# Side-chain substitutions in an antibody Fv against a Pedobacter helix-turn-helix protein

The target is a helix-turn-helix domain-containing protein from Pedobacter.

Target sequence: MGEEMHYQLISERIRLKRIQLEITQEKMAAELKISISTYSKNEKNAKDIPLERFFHIAQLLDFPVEEIISQ

Starting Fv, numbered sequentially along each chain: VH: QVHLVQSGAEVKKPGASVKVSCKASGYTFSTGQIHWVRQAPGQRLEWMGWINLALDITRYSQKFQDRVTITRDTSASTAYMELSSLRSEDTAVYYCALYMPSGYFYREEIWGQGTMVTVSS VL: DIVMTQSPDSLAVSLGERATINCKSSQNLSFGGSKINYLAWYQQKPGQPPKLLFYWASRRASGVPDRFSGSGSGTDFTLTISSLQAEDVAVYYCHQSLTGRWTFGGGTKVEIK

Co-folded model of the target and the binder:
Amino acid sequence: MGEEMHYQLISERIRLKRIQLEITQEKMAAELKISISTYSKNEKNAKDIPLERFFHIAQLLDFPVEEIISQ
Amino acid sequence: QVHLVQSGAEVKKPGASVKVSCKASGYTFSTGQIHWVRQAPGQRLEWMGWINLALDITRYSQKFQDRVTITRDTSASTAYMELSSLRSEDTAVYYCALYMPSGYFYREEIWGQGTMVTVSS
Amino acid sequence: DIVMTQSPDSLAVSLGERATINCKSSQNLSFGGSKINYLAWYQQKPGQPPKLLFYWASRRASGVPDRFSGSGSGTDFTLTISSLQAEDVAVYYCHQSLTGRWTFGGGTKVEIK
Repeated sequence: MGEEMHYQLISERIRLKRIQLEITQEKMAAELKISISTYSKNEKNAKDIPLERFFHIAQLLDFPVEEIISQ
Repeated sequence: QVHLVQSGAEVKKPGASVKVSCKASGYTFSTGQIHWVRQAPGQRLEWMGWINLALDITRYSQKFQDRVTITRDTSASTAYMELSSLRSEDTAVYYCALYMPSGYFYREEIWGQGTMVTVSS
Repeated sequence: DIVMTQSPDSLAVSLGERATINCKSSQNLSFGGSKINYLAWYQQKPGQPPKLLFYWASRRASGVPDRFSGSGSGTDFTLTISSLQAEDVAVYYCHQSLTGRWTFGGGTKVEIK
């Protein structure tokens, strides 16, 4: 799987997990202490998520990194 | 090692409320999920609700949403489940379960020992 | 809600023989192009809390004997005990965690014939 396509899968997995857990982007952004716009952009473009924030997102969603990055 | 210890058995009259505690040792209640599941005698496991500890979000099963409240005290590493307006059908063992995002790859899950709640006239 | 249907409701198997338990979900338990299925198996003995056997349908939990295996994907899942032992007498539950709102199958009581 190409690197760009893999990041698109990661983005989709984060979005779908958040929706499945019934968590709003507003709630995620508030907890991460970033704007809703920044969170929305990060969720769509996982390759642009700062590493520390990526792990924080995973932790908030209770979504182990192994599951997120699996191919 | 993480352990969950629940409060002791309770006997209640119909119409009363019960509050069951679930105390963790070896775990800081800053992330993860606490689920509450009950089991009436001879019956299946029945999910009641959960709390996401990082986001402080609770969700309840539709069956219980009018009568159940799930809370936690982070400083005490303790979760609580309160069920109000008790009926005889609420007689069950009540379990707490901790789902921990165990870093990179482990799916960790710890169950409390269960709390018997008996509702009788 | 996602409905989990187990079969059979009870199963009597001779010691050393194979026990097979089926679980069907009302919807696909994977998402996001992942091969991960959010299906777990639990073993419960009288007076004890449930014990996790498998998660992600086939990933073995710590301390689970090799005679147990989990398989399946999508909506159809199987727990197999290749050679039933006396300590395997229990009720077995399947469980989904796809939505964060857990649902359990009705359970399968396994007994020695």

All structures and changes in binding described here come from computation, and none has been measured.

Step 1. Heavy-chain Tyr99 to Ala, together with light-chain Ile36 to Asn, is predicted to be tolerated, ranking about level with the starting design. Tyr99 rests against target Asp62, which the much shorter Ala hardly reaches, while Asn36 takes over the contact Ile made with target Glu67. Neither original side chain appears essential, but with nothing gained, the starting design remains the current lead.

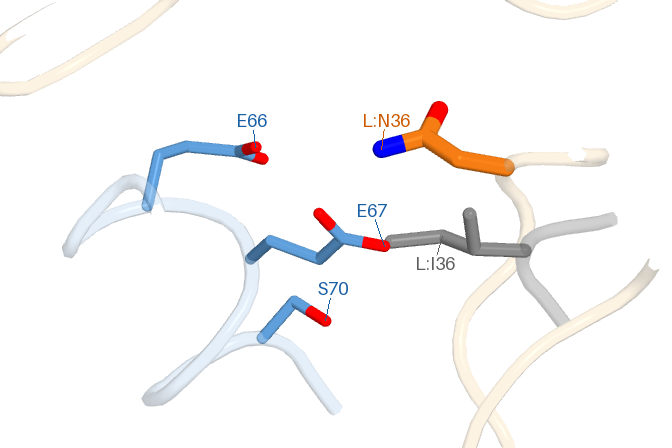
Light-chain Ile36 to Asn near target Glu66, Glu67 and Ser70, with the old side chain in gray, the new one in orange and target residues in blue. Throughout, dashed lines are the polar contacts of just the one model drawn; only those that persist from model to model count as bonds in the text.

Step 2. Pairing heavy-chain Phe105 to Leu with light-chain Ser34 to His leaves the ranking essentially unchanged. Phe105 only grazes target Glu66, and Leu makes no lasting contact. The larger His34 leans on target Arg13 and Phe63, but elsewhere heavy-chain Gly32 and Gln33 lose their hydrogen bonds to target Asp62. Gains and losses may cancel, and neither substitution is kept.

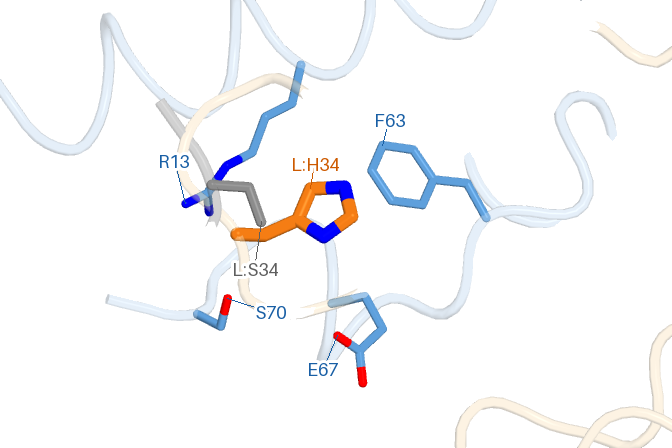
Light-chain Ser34 to His, with target Arg13, Phe63, Glu67 and Ser70.

Step 3. Heavy-chain Tyr104 to Ile, in CDR-H3, is predicted to be tolerated, with no real change in rank. The Tyr ring lies against target Val65 and Ile69. Ile gives up those contacts but preserves the backbone-to-backbone hydrogen bond with target Glu66, suggesting that the main chain does much of the work here. The current lead keeps Tyr.

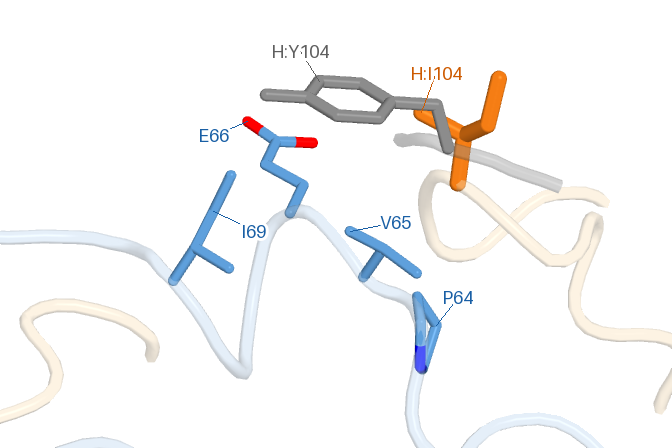
Heavy-chain Tyr104 to Ile beside target Val65, Glu66 and Ile69.

Step 4. Shortening heavy-chain Gln33 to Asn yields a design that ranks about the same, so Gln stays. In CDR-H1, Gln33 both touches target Asp62 and hydrogen-bonds to it. Asn retains the bond, although heavy-chain Gly32 and Asn52 lose theirs to the same residue. An amide of either length seems an adequate partner for this carboxylate.

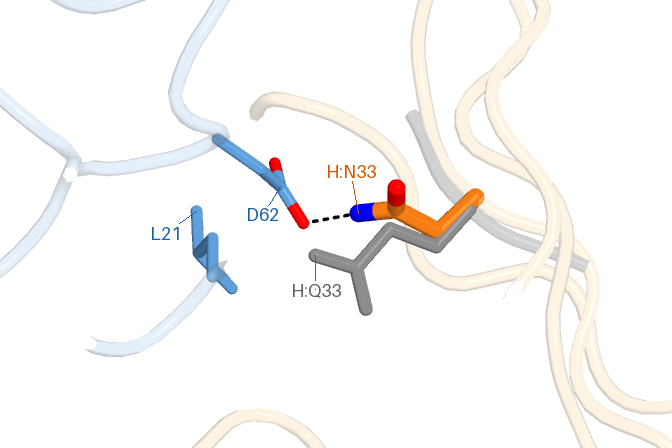
Heavy-chain Gln33 to Asn, shown with target Leu21 and Asp62.

Step 5. Heavy-chain Asn52 to Trp plus heavy-chain Tyr104 to Leu ranks worse and is discarded. Asn52, in CDR-H2, hydrogen-bonds to target Asp62 and the backbone of target Leu60, whereas Trp offers only nonpolar contact with Ile23 and Leu60. Leu104 reaches target Phe55 and Val65 but lacks the backbone bond to Glu66. Both positions trade hydrogen bonds for hydrophobic contact, and either could be responsible.

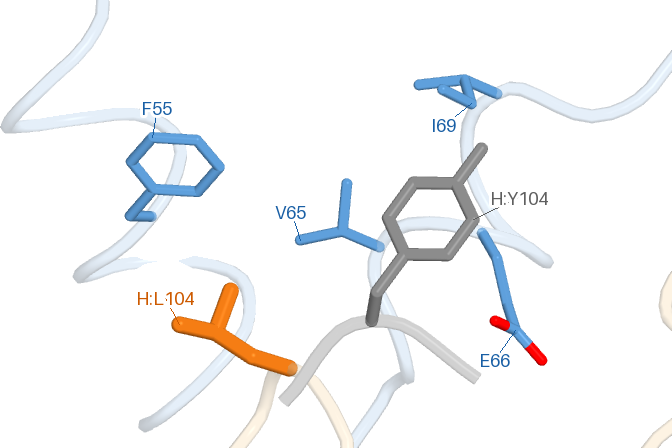
Heavy-chain Tyr104 to Leu among target Phe55, Val65, Glu66 and Ile69.

Step 6. The combination of heavy-chain Tyr99 to Phe and light-chain Gly32 to Asn is predicted to be damaging. Phe99 no longer holds contact with target Asp62. In CDR-L1, Asn32 touches target Glu12 and Leu16, but the backbone hydrogen bond Gly made to target Arg13 disappears. Since Ala was tolerated at position 99, losing the flexible Gly is the likelier cause, though the pair cannot prove it. Both are dropped.

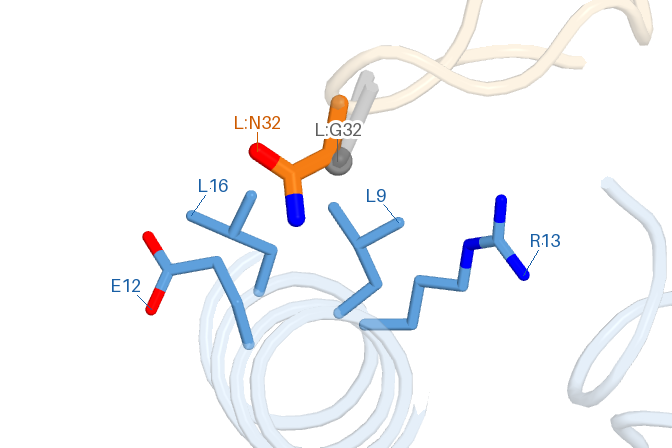
Light-chain Gly32 to Asn, with target Leu9, Glu12, Arg13 and Leu16.

Step 7. Light-chain Phe31 to Leu and light-chain Ser34 to Leu together make little difference to the ranking and are not retained. Leu31 covers the same patch as Phe, formed by target Arg13, Leu16, Lys17 and Phe63, while Leu34 makes fuller contact with Arg13 than Ser did. The patch seems to accept a hydrophobic side chain whether or not it is aromatic.

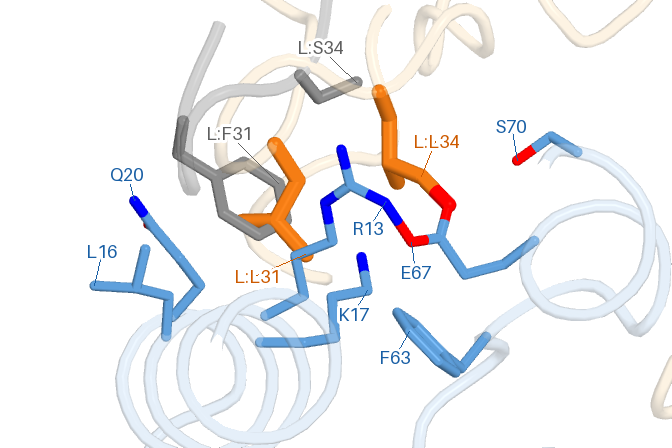
Light-chain Phe31 to Leu and Ser34 to Leu near target Arg13, Leu16, Lys17 and Phe63.

Step 8. With heavy-chain Ile57 to Thr, the design ranks worse than the current lead. Ile57 sits against target Ile23 and Lys27. The smaller, more polar Thr keeps only Lys27, and neighboring heavy-chain Leu55 loses touch with target Leu60. This part of CDR-H2 probably needs enough nonpolar bulk to cover Ile23, so Ile is kept.

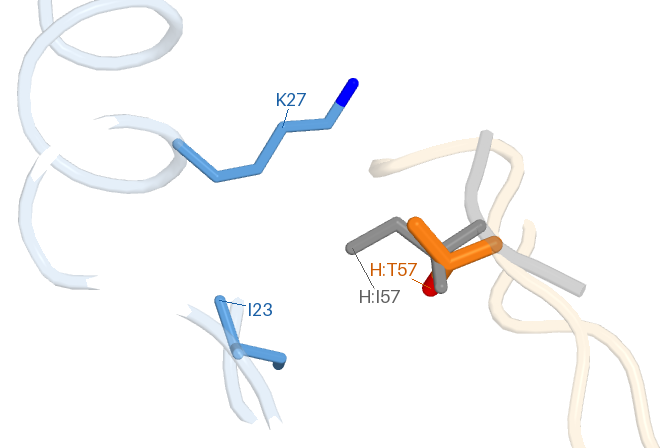
Heavy-chain Ile57 to Thr next to target Ile23 and Lys27.

Step 9. Changing heavy-chain Leu55 to Asn is predicted to be damaging. Leu55 nestles among target Ile23, Lys27, Glu31 and Leu60, and its backbone hydrogen-bonds to Lys27. Asn is similar in size but sustains none of these contacts. An amide is presumably a poor match for a surface of aliphatic residues and the carbon stems of charged ones. Leu stays.

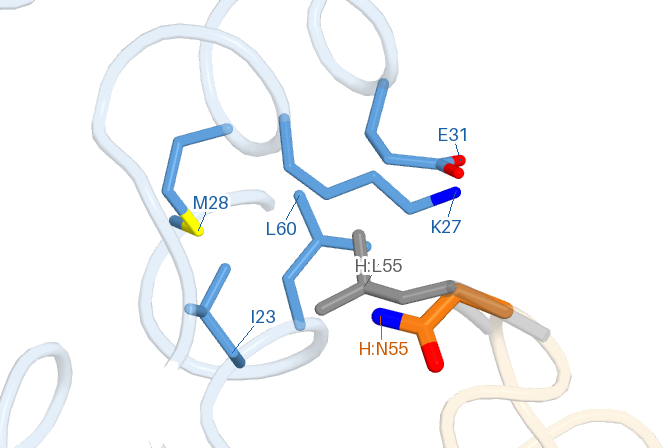
Heavy-chain Leu55 to Asn, with target Ile23, Lys27, Glu31 and Leu60.

Step 10. Heavy-chain Tyr104 to Phe, combined with light-chain Ile36 to Arg, is predicted to be advantageous. Phe104 lies against target Val65 and Glu66 and forms backbone hydrogen bonds with both, while heavy-chain Tyr106 gains a backbone bond to Glu66. Arg36 only brushes target Glu66 and Glu67, though its positive charge should suit that acidic stretch. Heavy-chain Asn52 loses its bond to target Asp62. This step cannot divide the credit, and both substitutions enter the current lead.

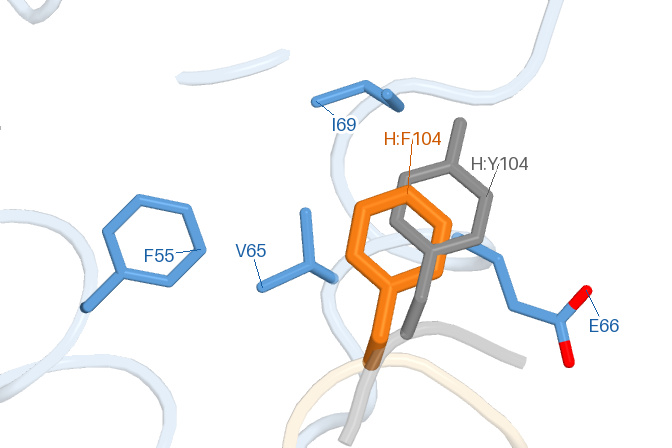
Heavy-chain Tyr104 to Phe beside target Phe55, Val65, Glu66 and Ile69.

Step 11. Heavy-chain Asn52 to Lys ranks worse and is set aside. Lys keeps the hydrogen bond to the backbone of target Leu60, adds a salt bridge with Asp62, and touches Leu21, Ile23 and Leu61. Elsewhere, however, CDR-H3 loses backbone bonds to target Val65 and Glu66. A large residue here may disturb the wider fit, which would also agree with the Trp variant in step 5.

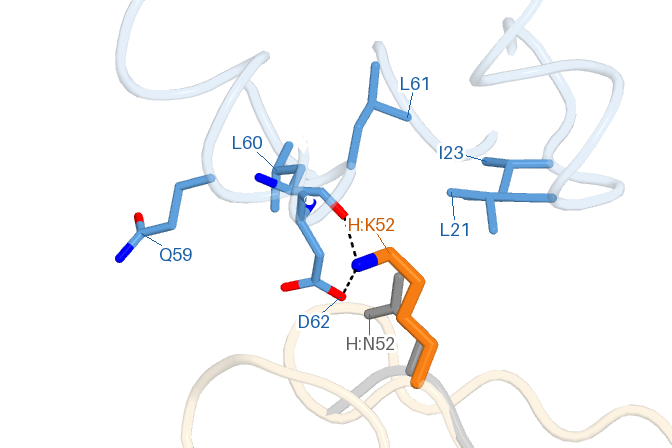
Heavy-chain Asn52 to Lys among target Leu21, Ile23, Leu60, Leu61 and Asp62.

Step 12. Light-chain Ser97 to Pro, in CDR-L3, ranks better and joins the current lead. Neither residue makes sustained contact with the target, so direct contacts do not explain the result. The visible gain is a salt bridge between light-chain Arg36 and target Glu66. Pro restricts backbone motion and might help hold the surrounding loops in position, but that is an inference.

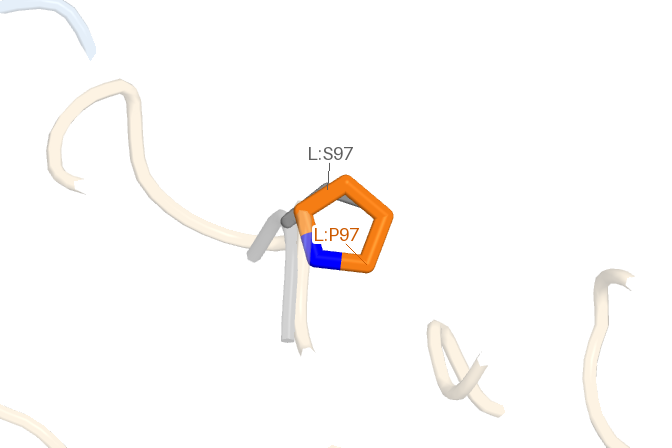
Light-chain Ser97 to Pro, with no target residue close enough to be drawn.

Step 13. Heavy-chain Gln33 to Leu is predicted to be severely damaging and is rejected. Leu still touches target Asp62 but cannot hydrogen-bond to it, and heavy-chain Gly32 and Tyr99 lose their bonds to that residue too. Asn was tolerated here, as were designs in steps 2 and 7 that kept Gln but lost its bond. The likely problem is therefore pressing a nonpolar group against a carboxylate, beyond the loss of any particular bond.

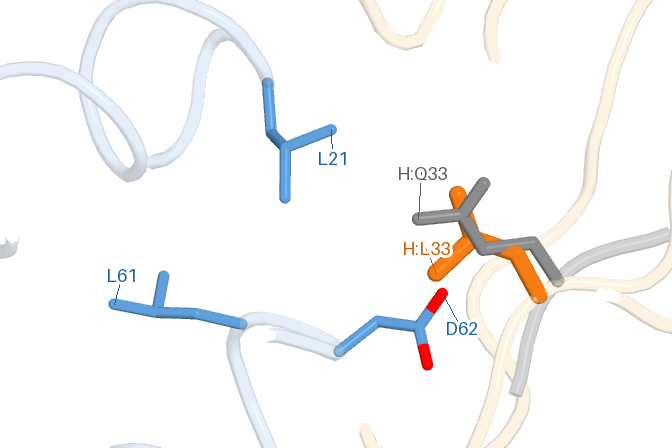
Heavy-chain Gln33 to Leu, with target Leu21, Leu61 and Asp62.

Step 14. Swapping light-chain Trp56 to Tyr, in CDR-L2, is predicted to be tolerated, with about the same rank. Both rings rest against target Glu67, and Tyr adds a hydrogen bond to it. That bond brings no evident benefit, perhaps because it merely replaces one with water. The current lead keeps Trp.

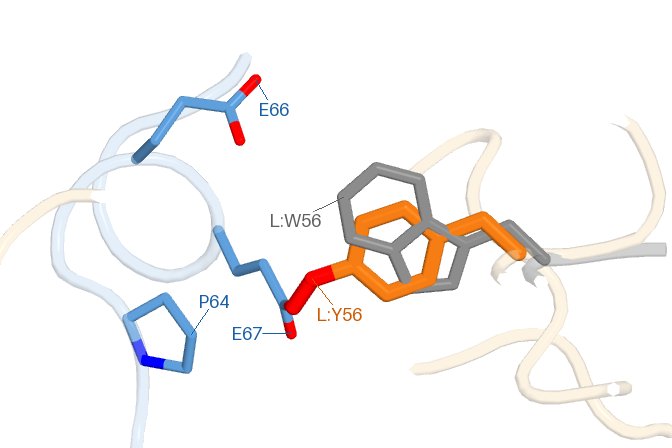
Light-chain Trp56 to Tyr near target Pro64, Glu66 and Glu67.

Step 15. Reverting heavy-chain Phe104 to Tyr gives a design that ranks worse. Tyr still contacts target Val65 and Glu66 and keeps the backbone hydrogen bond to Glu66, but the one to Val65 is lost. This isolates half of step 10: with light-chain Arg36 and Pro97 present, Phe is preferred, and it stays. The hydroxyl may shift how the ring sits on this nonpolar patch.

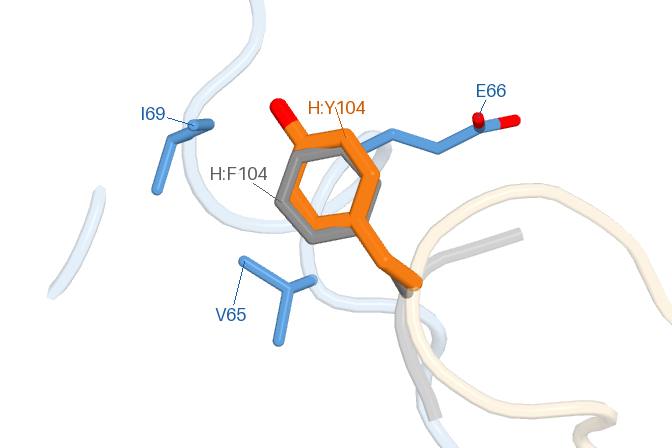
Heavy-chain Phe104 to Tyr beside target Val65, Glu66 and Ile69.

Step 16. Heavy-chain Gly103 to Leu is predicted to be advantageous and is carried forward. Gly offers only a backbone hydrogen bond to target Val65. Leu preserves it and adds a side chain that settles against target Phe55 and Val65. Covering that hydrophobic surface apparently outweighs the loss of hydrogen bonds from heavy-chain Tyr99 to the target Asp62 backbone and from heavy-chain Phe104 to Val65.

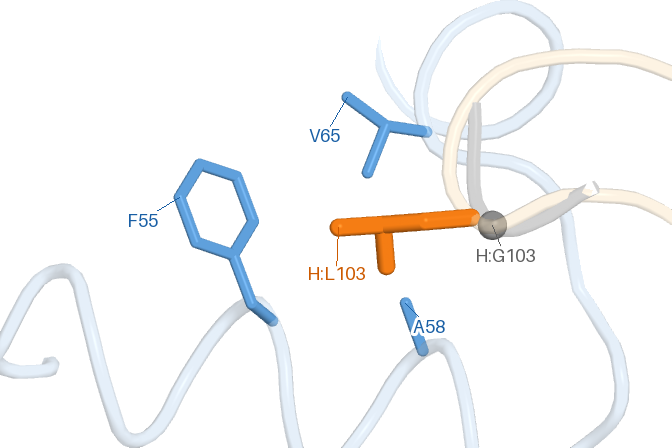
Heavy-chain Gly103 to Leu, with target Phe55, Ala58 and Val65.

Step 17. Light-chain Leu98 to Ser ranks about level with the current lead and is not adopted. Leu touches target Gln20, whereas Ser forms a backbone hydrogen bond to target Lys17, and heavy-chain Ala54 loses contact with target Leu60. The even exchange suggests that this CDR-L3 position depends little on a bulky side chain.

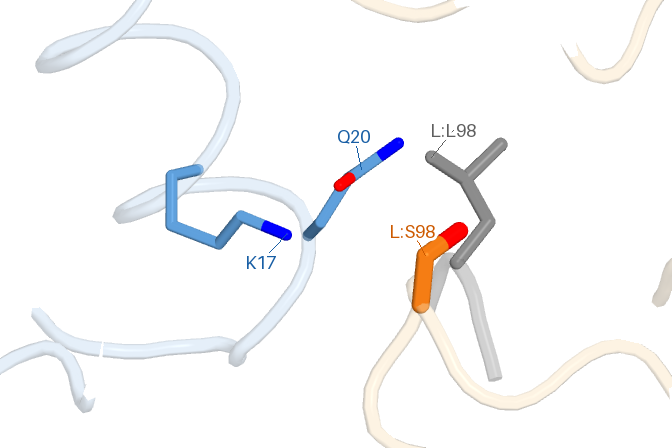
Light-chain Leu98 to Ser near target Lys17 and Gln20.

The best design overall is the one from step 16, carrying heavy-chain Gly103 to Leu and Tyr104 to Phe, and light-chain Ile36 to Arg and Ser97 to Pro. It ranks far better than the starting design, and its interface is predicted with confidence.

Final sequence: VH: QVHLVQSGAEVKKPGASVKVSCKASGYTFSTGQIHWVRQAPGQRLEWMGWINLALDITRYSQKFQDRVTITRDTSASTAYMELSSLRSEDTAVYYCALYMPSLFFYREEIWGQGTMVTVSS VL: DIVMTQSPDSLAVSLGERATINCKSSQNLSFGGSKRNYLAWYQQKPGQPPKLLFYWASRRASGVPDRFSGSGSGTDFTLTISSLQAEDVAVYYCHQPLTGRWTFGGGTKVEIK

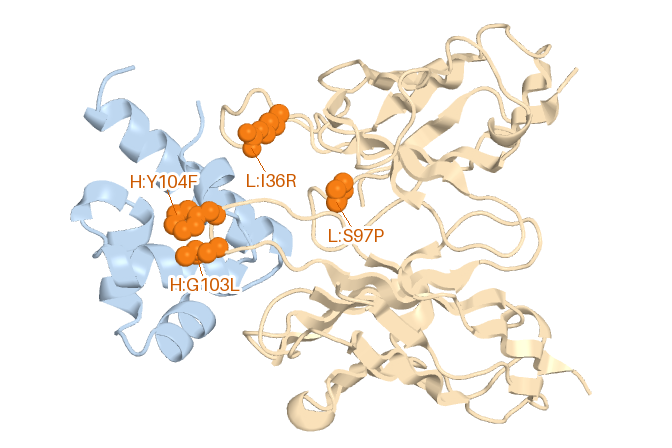
The whole final complex, with the target in pale blue, the binder in pale orange and side chains that differ from the start as orange spheres.

For this target, the predictions favor hydrophobic side chains over its nonpolar patches. Heavy-chain Leu55 and Ile57 cover the area around target Ile23, Lys27 and Leu60. Heavy-chain Leu103 and Phe104 cover target Phe55 and Val65 while their backbones bond to Val65 and Glu66. Light-chain position 31 accepts Phe or Leu against target Leu16 and Phe63.

The acidic sites are modelled with polar partners. Target Asp62 favors an amide at heavy-chain 33, with a compact Asn nearby at heavy-chain 52. Heavy-chain Arg59 and light-chain Arg101 pair with target Glu22, and light-chain Arg36 with target Glu66, though none of these arginines was tested alone. Away from direct contact, light-chain 97 favors Pro over Ser.

The predictions argue most strongly against a hydrophobic residue such as Leu at heavy-chain 33. They also disfavor Asn at heavy-chain 55, Thr at 57, long or bulky residues at 52, Tyr in place of Phe at 104 and, less certainly, replacing light-chain Gly32. Extra salt bridges and hydrogen bonds do not guarantee stronger predicted binding, and seem worthwhile only when the rest of the interface keeps its fit.